# Side-chain replacements in a nanobody against a DUF1320 protein

The target was a DUF1320 domain-containing protein, and the sequence used may represent only one domain of it.

Target sequence: MTYATLPMLVKRFGEQTLIQLTDRADPPAGEIDGSIVDQELGNTDAVINGYVGNRYRLPLNPLPDMVADLALSIAIYKLHVFAPDQKIKDDYERALKTLKDISDGVAKLDAAGVEPASSGANGVRFIDRERPLTPENLHGFI

Starting nanobody: QVQLQESGGGLVQPGGSLRLSCAASGTIRTIYLDGWYRQAPGKERELVASIRFSGNTKYAESVEGRFTISRDNVKNTLYLQMNSLKPEDTAMYYCRDKFSNSWGQGTQVTVSS

The two are predicted to dock like this:
């Protein structure tokens, strides 16, 4: 599943920024290094899948715009080999928090166009999570 | 995997015009259609025109002023407007995705009277 692409990164952050983050040639090539971008986009996909896969069937289809936006924030952060500016760091941390909230069920992806991976209809121990606790039921299961 | 399809070639008289298109499809993280290339029989493939993400263009001296490259990044489509065609422009024309080094099948341009 590809959540973000190089054209999306260029549109959001600018070609010159991506050259500065990825051109490690000596002398500099003056161009974006597509292999570095591809690697970090792949790493970003894996991070997102690791979080959203707890609650949602993968691949997401259609891809929610929110998830693509999280991917851009994560990917640009991961492309930095030095300390990024505060906005990029803050957006990255917010993206990870959002992904954790999705994984924990505190936040939900837009239900339009996505199917939860572990909906209650698929053998979730629904009764166990809603069963009231009593002194004699602390160890019991239904 | 990127798949590229060139189109718009054909037979044209000297002084004529053609517009080539290159459409990209498939699953692509790093699509970058960076230019048009051509290859005449028995010759090396050569750059005809290039375009950066910024939109900055470069042209081979032999086509400057006659050809215009453009790109639609939303459609993943690259174009070449070819005006004032000459017999020496006869070749198979290719587009490329720079980062995968992937090529299309090509489209034939033939300029003869």
């Amino acid at each position: 599943m590809t959540y973000a692409t190089l054209p999306m990164l260029v549109k959001r952050f600018g070609e010159q920024t991506l050259i500065q983050l990825t051109d490690r040639a000596d002398p500099p090539a003056g161009e974006i290094d597509g292999s570095i971008v591809d690697q970090e986009l792949g790493n970003t996909d894996a991070v997102i899948n690791g979080y959203v896969g707890n609650r949602y069937r993968l691949p997401l289809n259609p891809l929610p715009d929110m998830v693509a936006d999280l991917a851009l924030s994560i990917a640009i952060y991961k492309l930095h080999v030095f300390a990024p500016d505060q906005k990029i760091k803050d957006d990255y941390e917010r993206a990870l928090k959002t992904l954790k909230d999705i994984s924990d069920g505190v936040a939900k992806l837009d239900a339009a166009g996505v199917e939860p991976a572990s909906s209650g209809a698929n053998g979730v121990r629904f009764i166990d999570r809603e069963r009231p606790l009593t002194p004699e039921n602390l160890h019991g299961f239904i | 995997q990127v798949q590229l399809q060139e189109s718009g070639g054909g037979l044209v008289q000297p002084g004529g015009s053609l517009r080539l298109s290159c459409a990209a499809s498939g699953t692509i993280r790093t699509i970058y259609l960076d230019g048009w290339y051509r290859q005449a029989p028995g010759k090396e493939r050569e750059l005809v025109a290039s375009i950066r993400f910024s939109g900055n263009t470069k042209y081979a001296e032999s086509v400057e002023g006659r050809f215009t490259i453009s790109r639609d990044n939303v459609k993943n489509t690259l174009y070449l407007q070819m005006n004032s065609l000459k017999p020496e422009d006869t070749a198979m024309y290719y587009c490329r995705d720079k980062f995968s080094n992937s090529w299309g099948q090509g489209t034939q341009v033939t300029v003869s009277s």

The site spanned helices and adjoining loops, mixing nonpolar target residues (L6, P7, V10, I32, V37, L41) with acidic ones (E15, E31, D38, D45). Numbering is sequential along each chain and follows no antibody scheme.

All structures were computed rather than measured, so read every binding effect as a prediction. Each variant was made from, and compared with, the best design so far, called the parent.

## 1. R29V

With R29V, predicted binding to the target dropped. In the parent, R29 of CDR1 formed salt bridges with target D38 and D45, lay against T2 and L41, and shared a backbone hydrogen bond with L6. The variant could not be placed reliably on the target. Valine is short and uncharged, so losing the charge pairing was a likely cause.

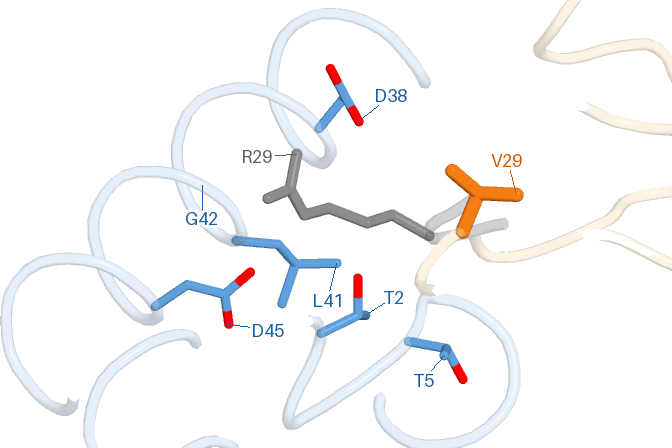
R29V overlaid on the parent's pose, with the old side chain gray, the new one orange, and target residues including D38, L41 and D45 blue. Dashes in these pictures mark polar contacts in a single prediction; a bond that most other predictions lack is treated as absent in the text.

## 2. F53Y

F53Y probably impaired binding, according to the modelling. F53 of CDR2 had rested against target L6, V10, E15 and I32, and tyrosine left no dependable binding geometry. Its added hydroxyl may have been hard to accommodate on this mostly nonpolar patch.

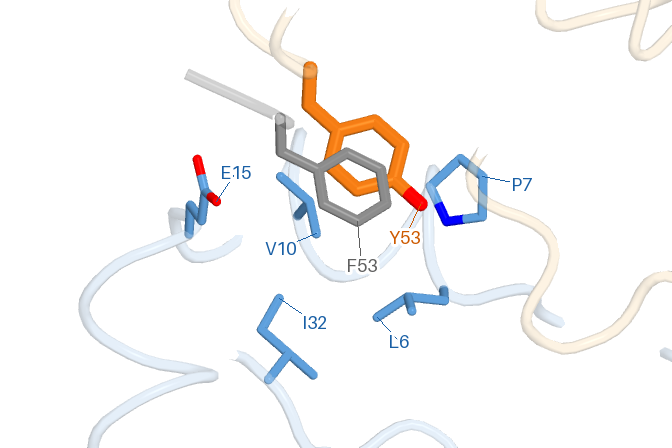
F53Y with target L6, P7, V10, E15 and I32.

## 3. T30S

T30S rendered the nanobody a weaker predicted binder. T30 of CDR1 had touched target L6, V37 and D38, while the variant's placement was uncertain. Serine keeps the hydroxyl but lacks the methyl group, which suggested that the methyl helped fill the space beside these residues.

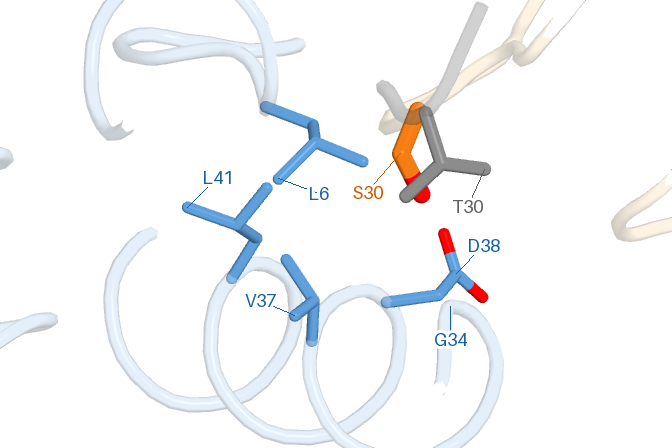
T30S with target L6, G34, V37, D38 and L41.

## 4. F53A

For F53A, the computed call was weakened binding relative to the parent. Alanine removed the ring that had covered target L6, V10, E15 and I32, and no convincing complex emerged. A lone methyl was probably too small to span that surface.

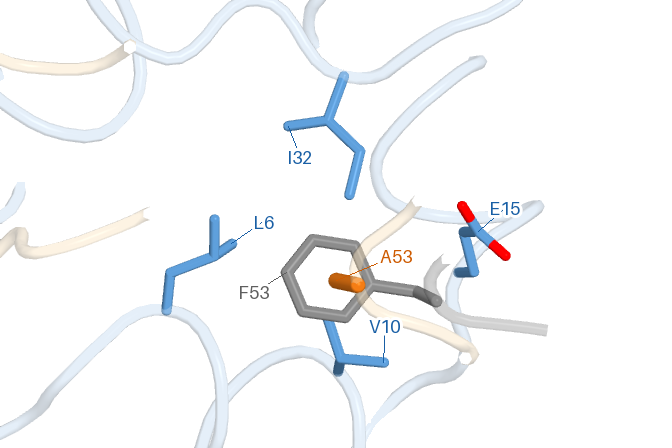
F53A with target L6, V10, E15 and I32.

## 5. F99Y

As far as predicted binding went, F99Y was detrimental. F99 of CDR3 had sat against target L6 and G34, but the variant had no trustworthy pose. Glycine lets a ring approach the backbone closely, so an extra hydroxyl may have lacked room or a hydrogen-bonding partner.

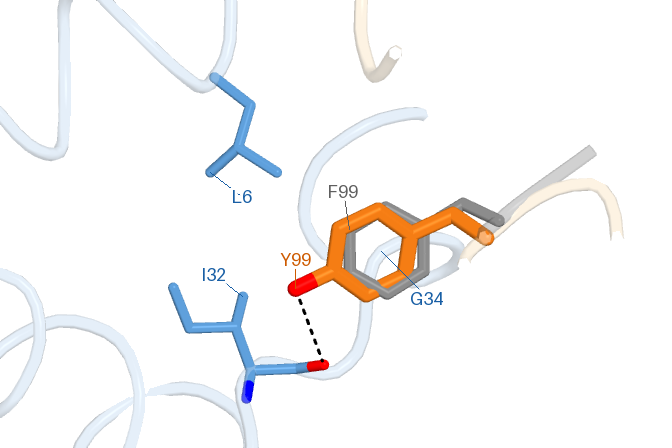
F99Y with target L6, I32 and G34.

## 6. S54G

The modelled verdict on S54G was unfavorable. S54 of CDR2 had hydrogen-bonded to target E15 through its backbone. Glycine could in principle do the same, so that contact alone did not explain the result or the variant's uncertain placement. Added loop flexibility was one possibility.

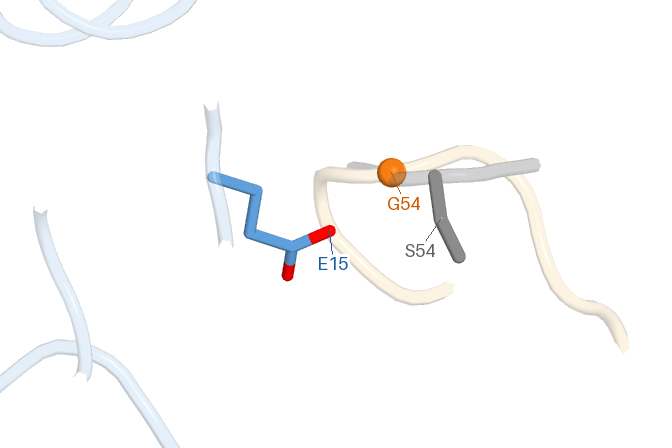
S54G with target E15.

## 7. R29N

Given R29N, expected binding fell, and the nanobody's position on the target became unclear. Asparagine can form hydrogen bonds, but it is neutral and much shorter than arginine. Polarity alone apparently could not replace the salt bridges to target D38 and D45.

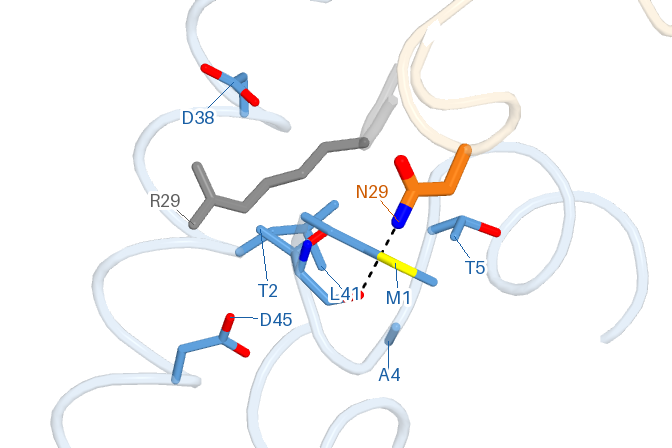
R29N with target residues including T2, D38, L41 and D45.

## 8. R52S

R52S was predicted to impair binding. R52 of CDR2 had formed a salt bridge with target E15 and a hydrogen bond to the backbone of G30. No reliable arrangement was found with serine, which lacks the charge and probably the reach for those interactions.

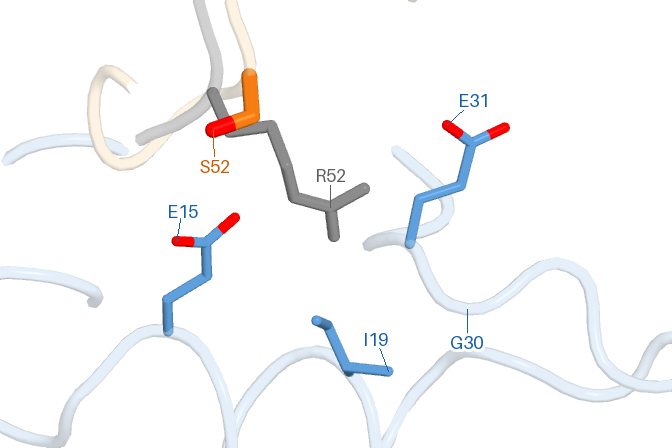
R52S with target E15, I19, G30 and E31.

## 9. I28L

I28L made the nanobody a far stronger predicted binder, and this variant became the parent. The CDR1 residue only grazed target T5, both before and after, while nearby binder T30 lost its contact with target L6. These contacts did not explain the gain. Moving the side-chain branch away from the backbone might have eased the loop's conformation, but that remained speculation.

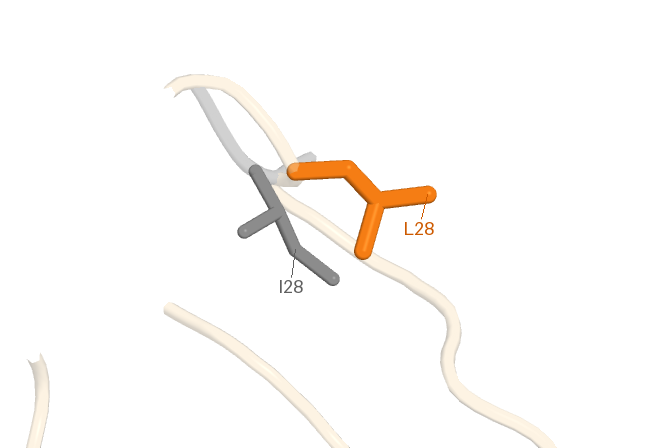
I28L, with no target residue near enough to be drawn.

## 10. R29H

The computed call on R29H was greatly weakened binding relative to the new parent. There, R29 still paired with target D38 and D45, and it lay along T2, D38 and L41. Histidine gave no credible pose. Being shorter and mostly uncharged at neutral pH, it was presumably a poor partner for the aspartates.

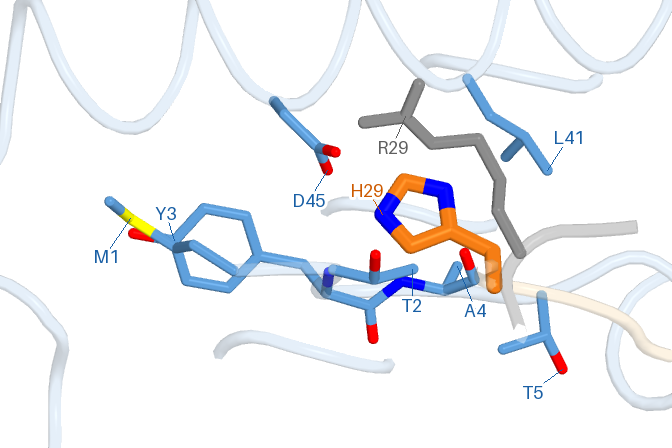
R29H overlaid on the parent's pose, with target residues including T2, L41 and D45.

## 11. T30S

In terms of predicted binding, T30S was strongly detrimental in the parent carrying I28L. Binder T30 now touched only target V37 and D38, yet serine again left the complex poorly defined. The methyl's apparent value therefore did not seem to depend on reaching target L6. It may have supported the remaining packing or the loop's shape.

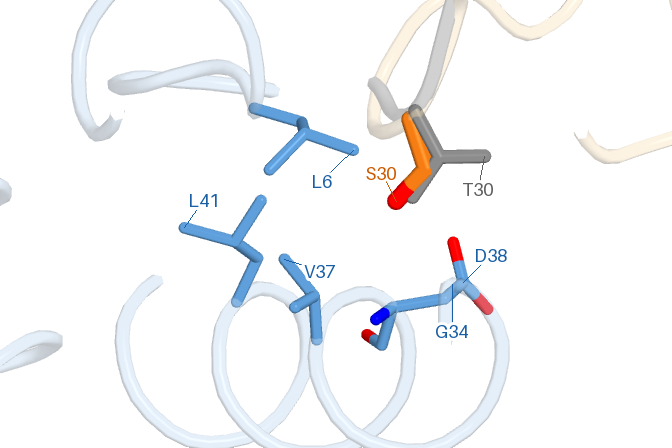
T30S with target residues including V37 and D38.

## 12. S54T

For S54T, the modelled verdict was a large loss. The parent's backbone hydrogen bond to target E15 disappeared, and threonine merely brushed that residue. Its branched side chain may have shifted the loop away. Together with S54G, this suggested that the local backbone geometry was easily disturbed.

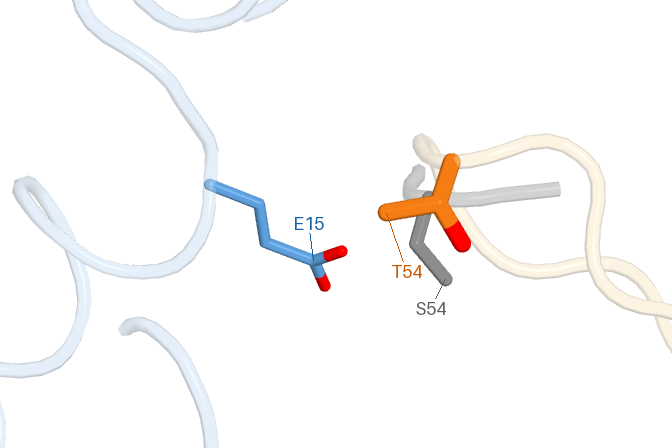
S54T with target E15.

## 13. R29L

Predicted binding dropped sharply with R29L, and no well-defined complex was obtained. Leucine might imitate arginine's nonpolar contact with target L41, but it offers no charge to D38 or D45, which probably accounted for the loss.

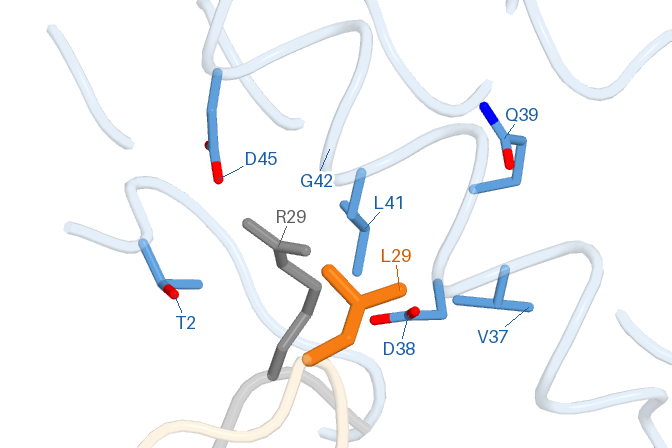
R29L overlaid on the parent's pose, with target residues including D38, L41 and D45.

## 14. F53M

F53M probably improved binding, going by the models, and was carried forward with I28L. Methionine kept the ring's contacts with target L6, P7, V10 and E15 but gave up I32. Elsewhere, binder S54 gained packing and a further hydrogen bond with target E15, and framework residue N73 came against target P7.

Unlike alanine or tyrosine, methionine supplies nonpolar bulk without a hydroxyl. Its flexibility may also have let neighboring residues settle closer than the rigid ring allowed.

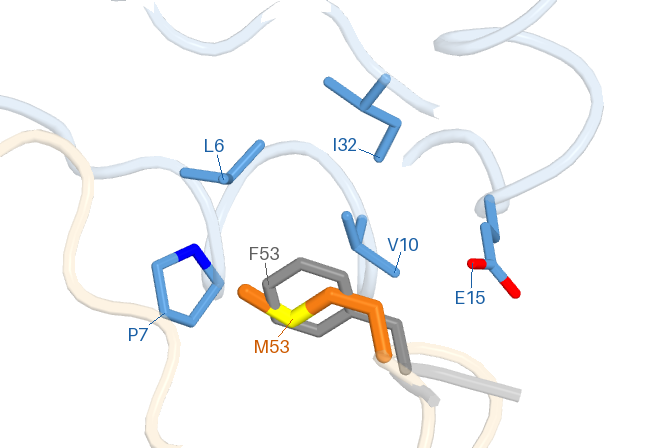
F53M with target L6, P7, V10, E15 and I32.

## 15. R29M

R29M left the nanobody far less potent in predicted binding, with no secure placement on the target. Methionine resembles arginine's long stem, which had run along target T2, D38 and L41, but it cannot form salt bridges with D38 and D45. Length without charge appeared insufficient.

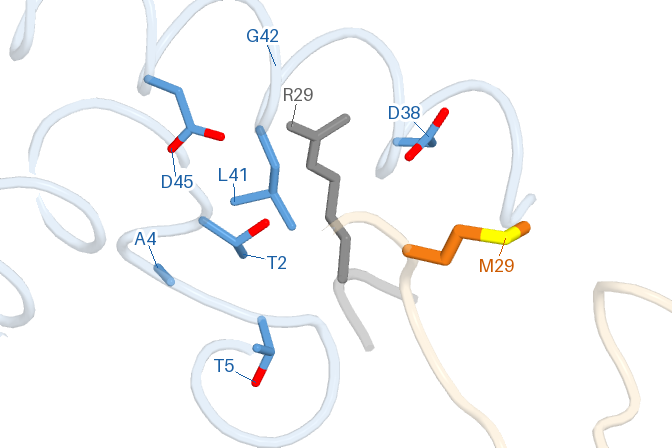
R29M overlaid on the parent's pose, with target residues including T2, D38, L41 and D45.

## 16. K98V

For K98V, the prediction was much weaker binding than the parent's. K98 of CDR3 had formed a salt bridge with E31 in a target loop, and the variant's binding mode was unresolved. Loss of that pairing was the simplest explanation, although valine could also have altered the shape of CDR3.

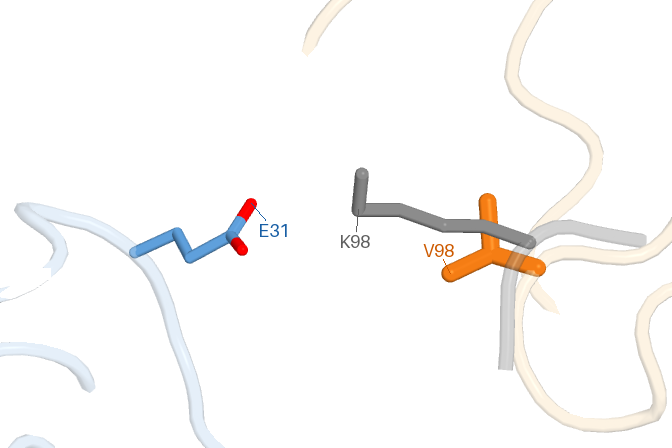
K98V overlaid on the parent's pose, with target E31.

## What the target wants from a binder

The best design carried I28L and F53M. It was predicted to bind far better than the starting nanobody, with moderate confidence in its modelled interface.

Final nanobody: QVQLQESGGGLVQPGGSLRLSCAASGTLRTIYLDGWYRQAPGKERELVASIRMSGNTKYAESVEGRFTISRDNVKNTLYLQMNSLKPEDTAMYYCRDKFSNSWGQGTQVTVSS

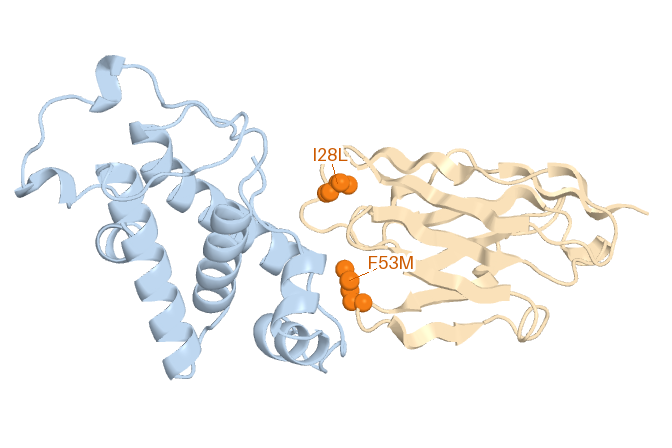
The whole final complex, with the target pale blue, the binder pale orange, and the side chains changed by I28L and F53M as orange spheres.

The predictions favored long, positively charged side chains facing the target's acids: binder R29 at D38 and D45, R52 at E15, and K98 at E31. Every replacement tried at these positions did worse, although none tested swapping arginine and lysine.

On the nonpolar surface, they favored flexible bulk from binder M53 over target L6, P7 and V10, and the plain aromatic ring of F99 against target L6, I32 and G34. Binder I31 and N73 also touched target P7 but were never varied. Finer preferences were threonine at binder position 30 beside target V37 and D38, serine at 54 for hydrogen bonding to target E15, and leucine at 28, despite its marginal contact.

The changes to avoid, on these predictions, were removing the positive charges, putting tyrosine at 53 or 99, trimming 53 to alanine or 30 to serine, and exchanging S54 for glycine or threonine.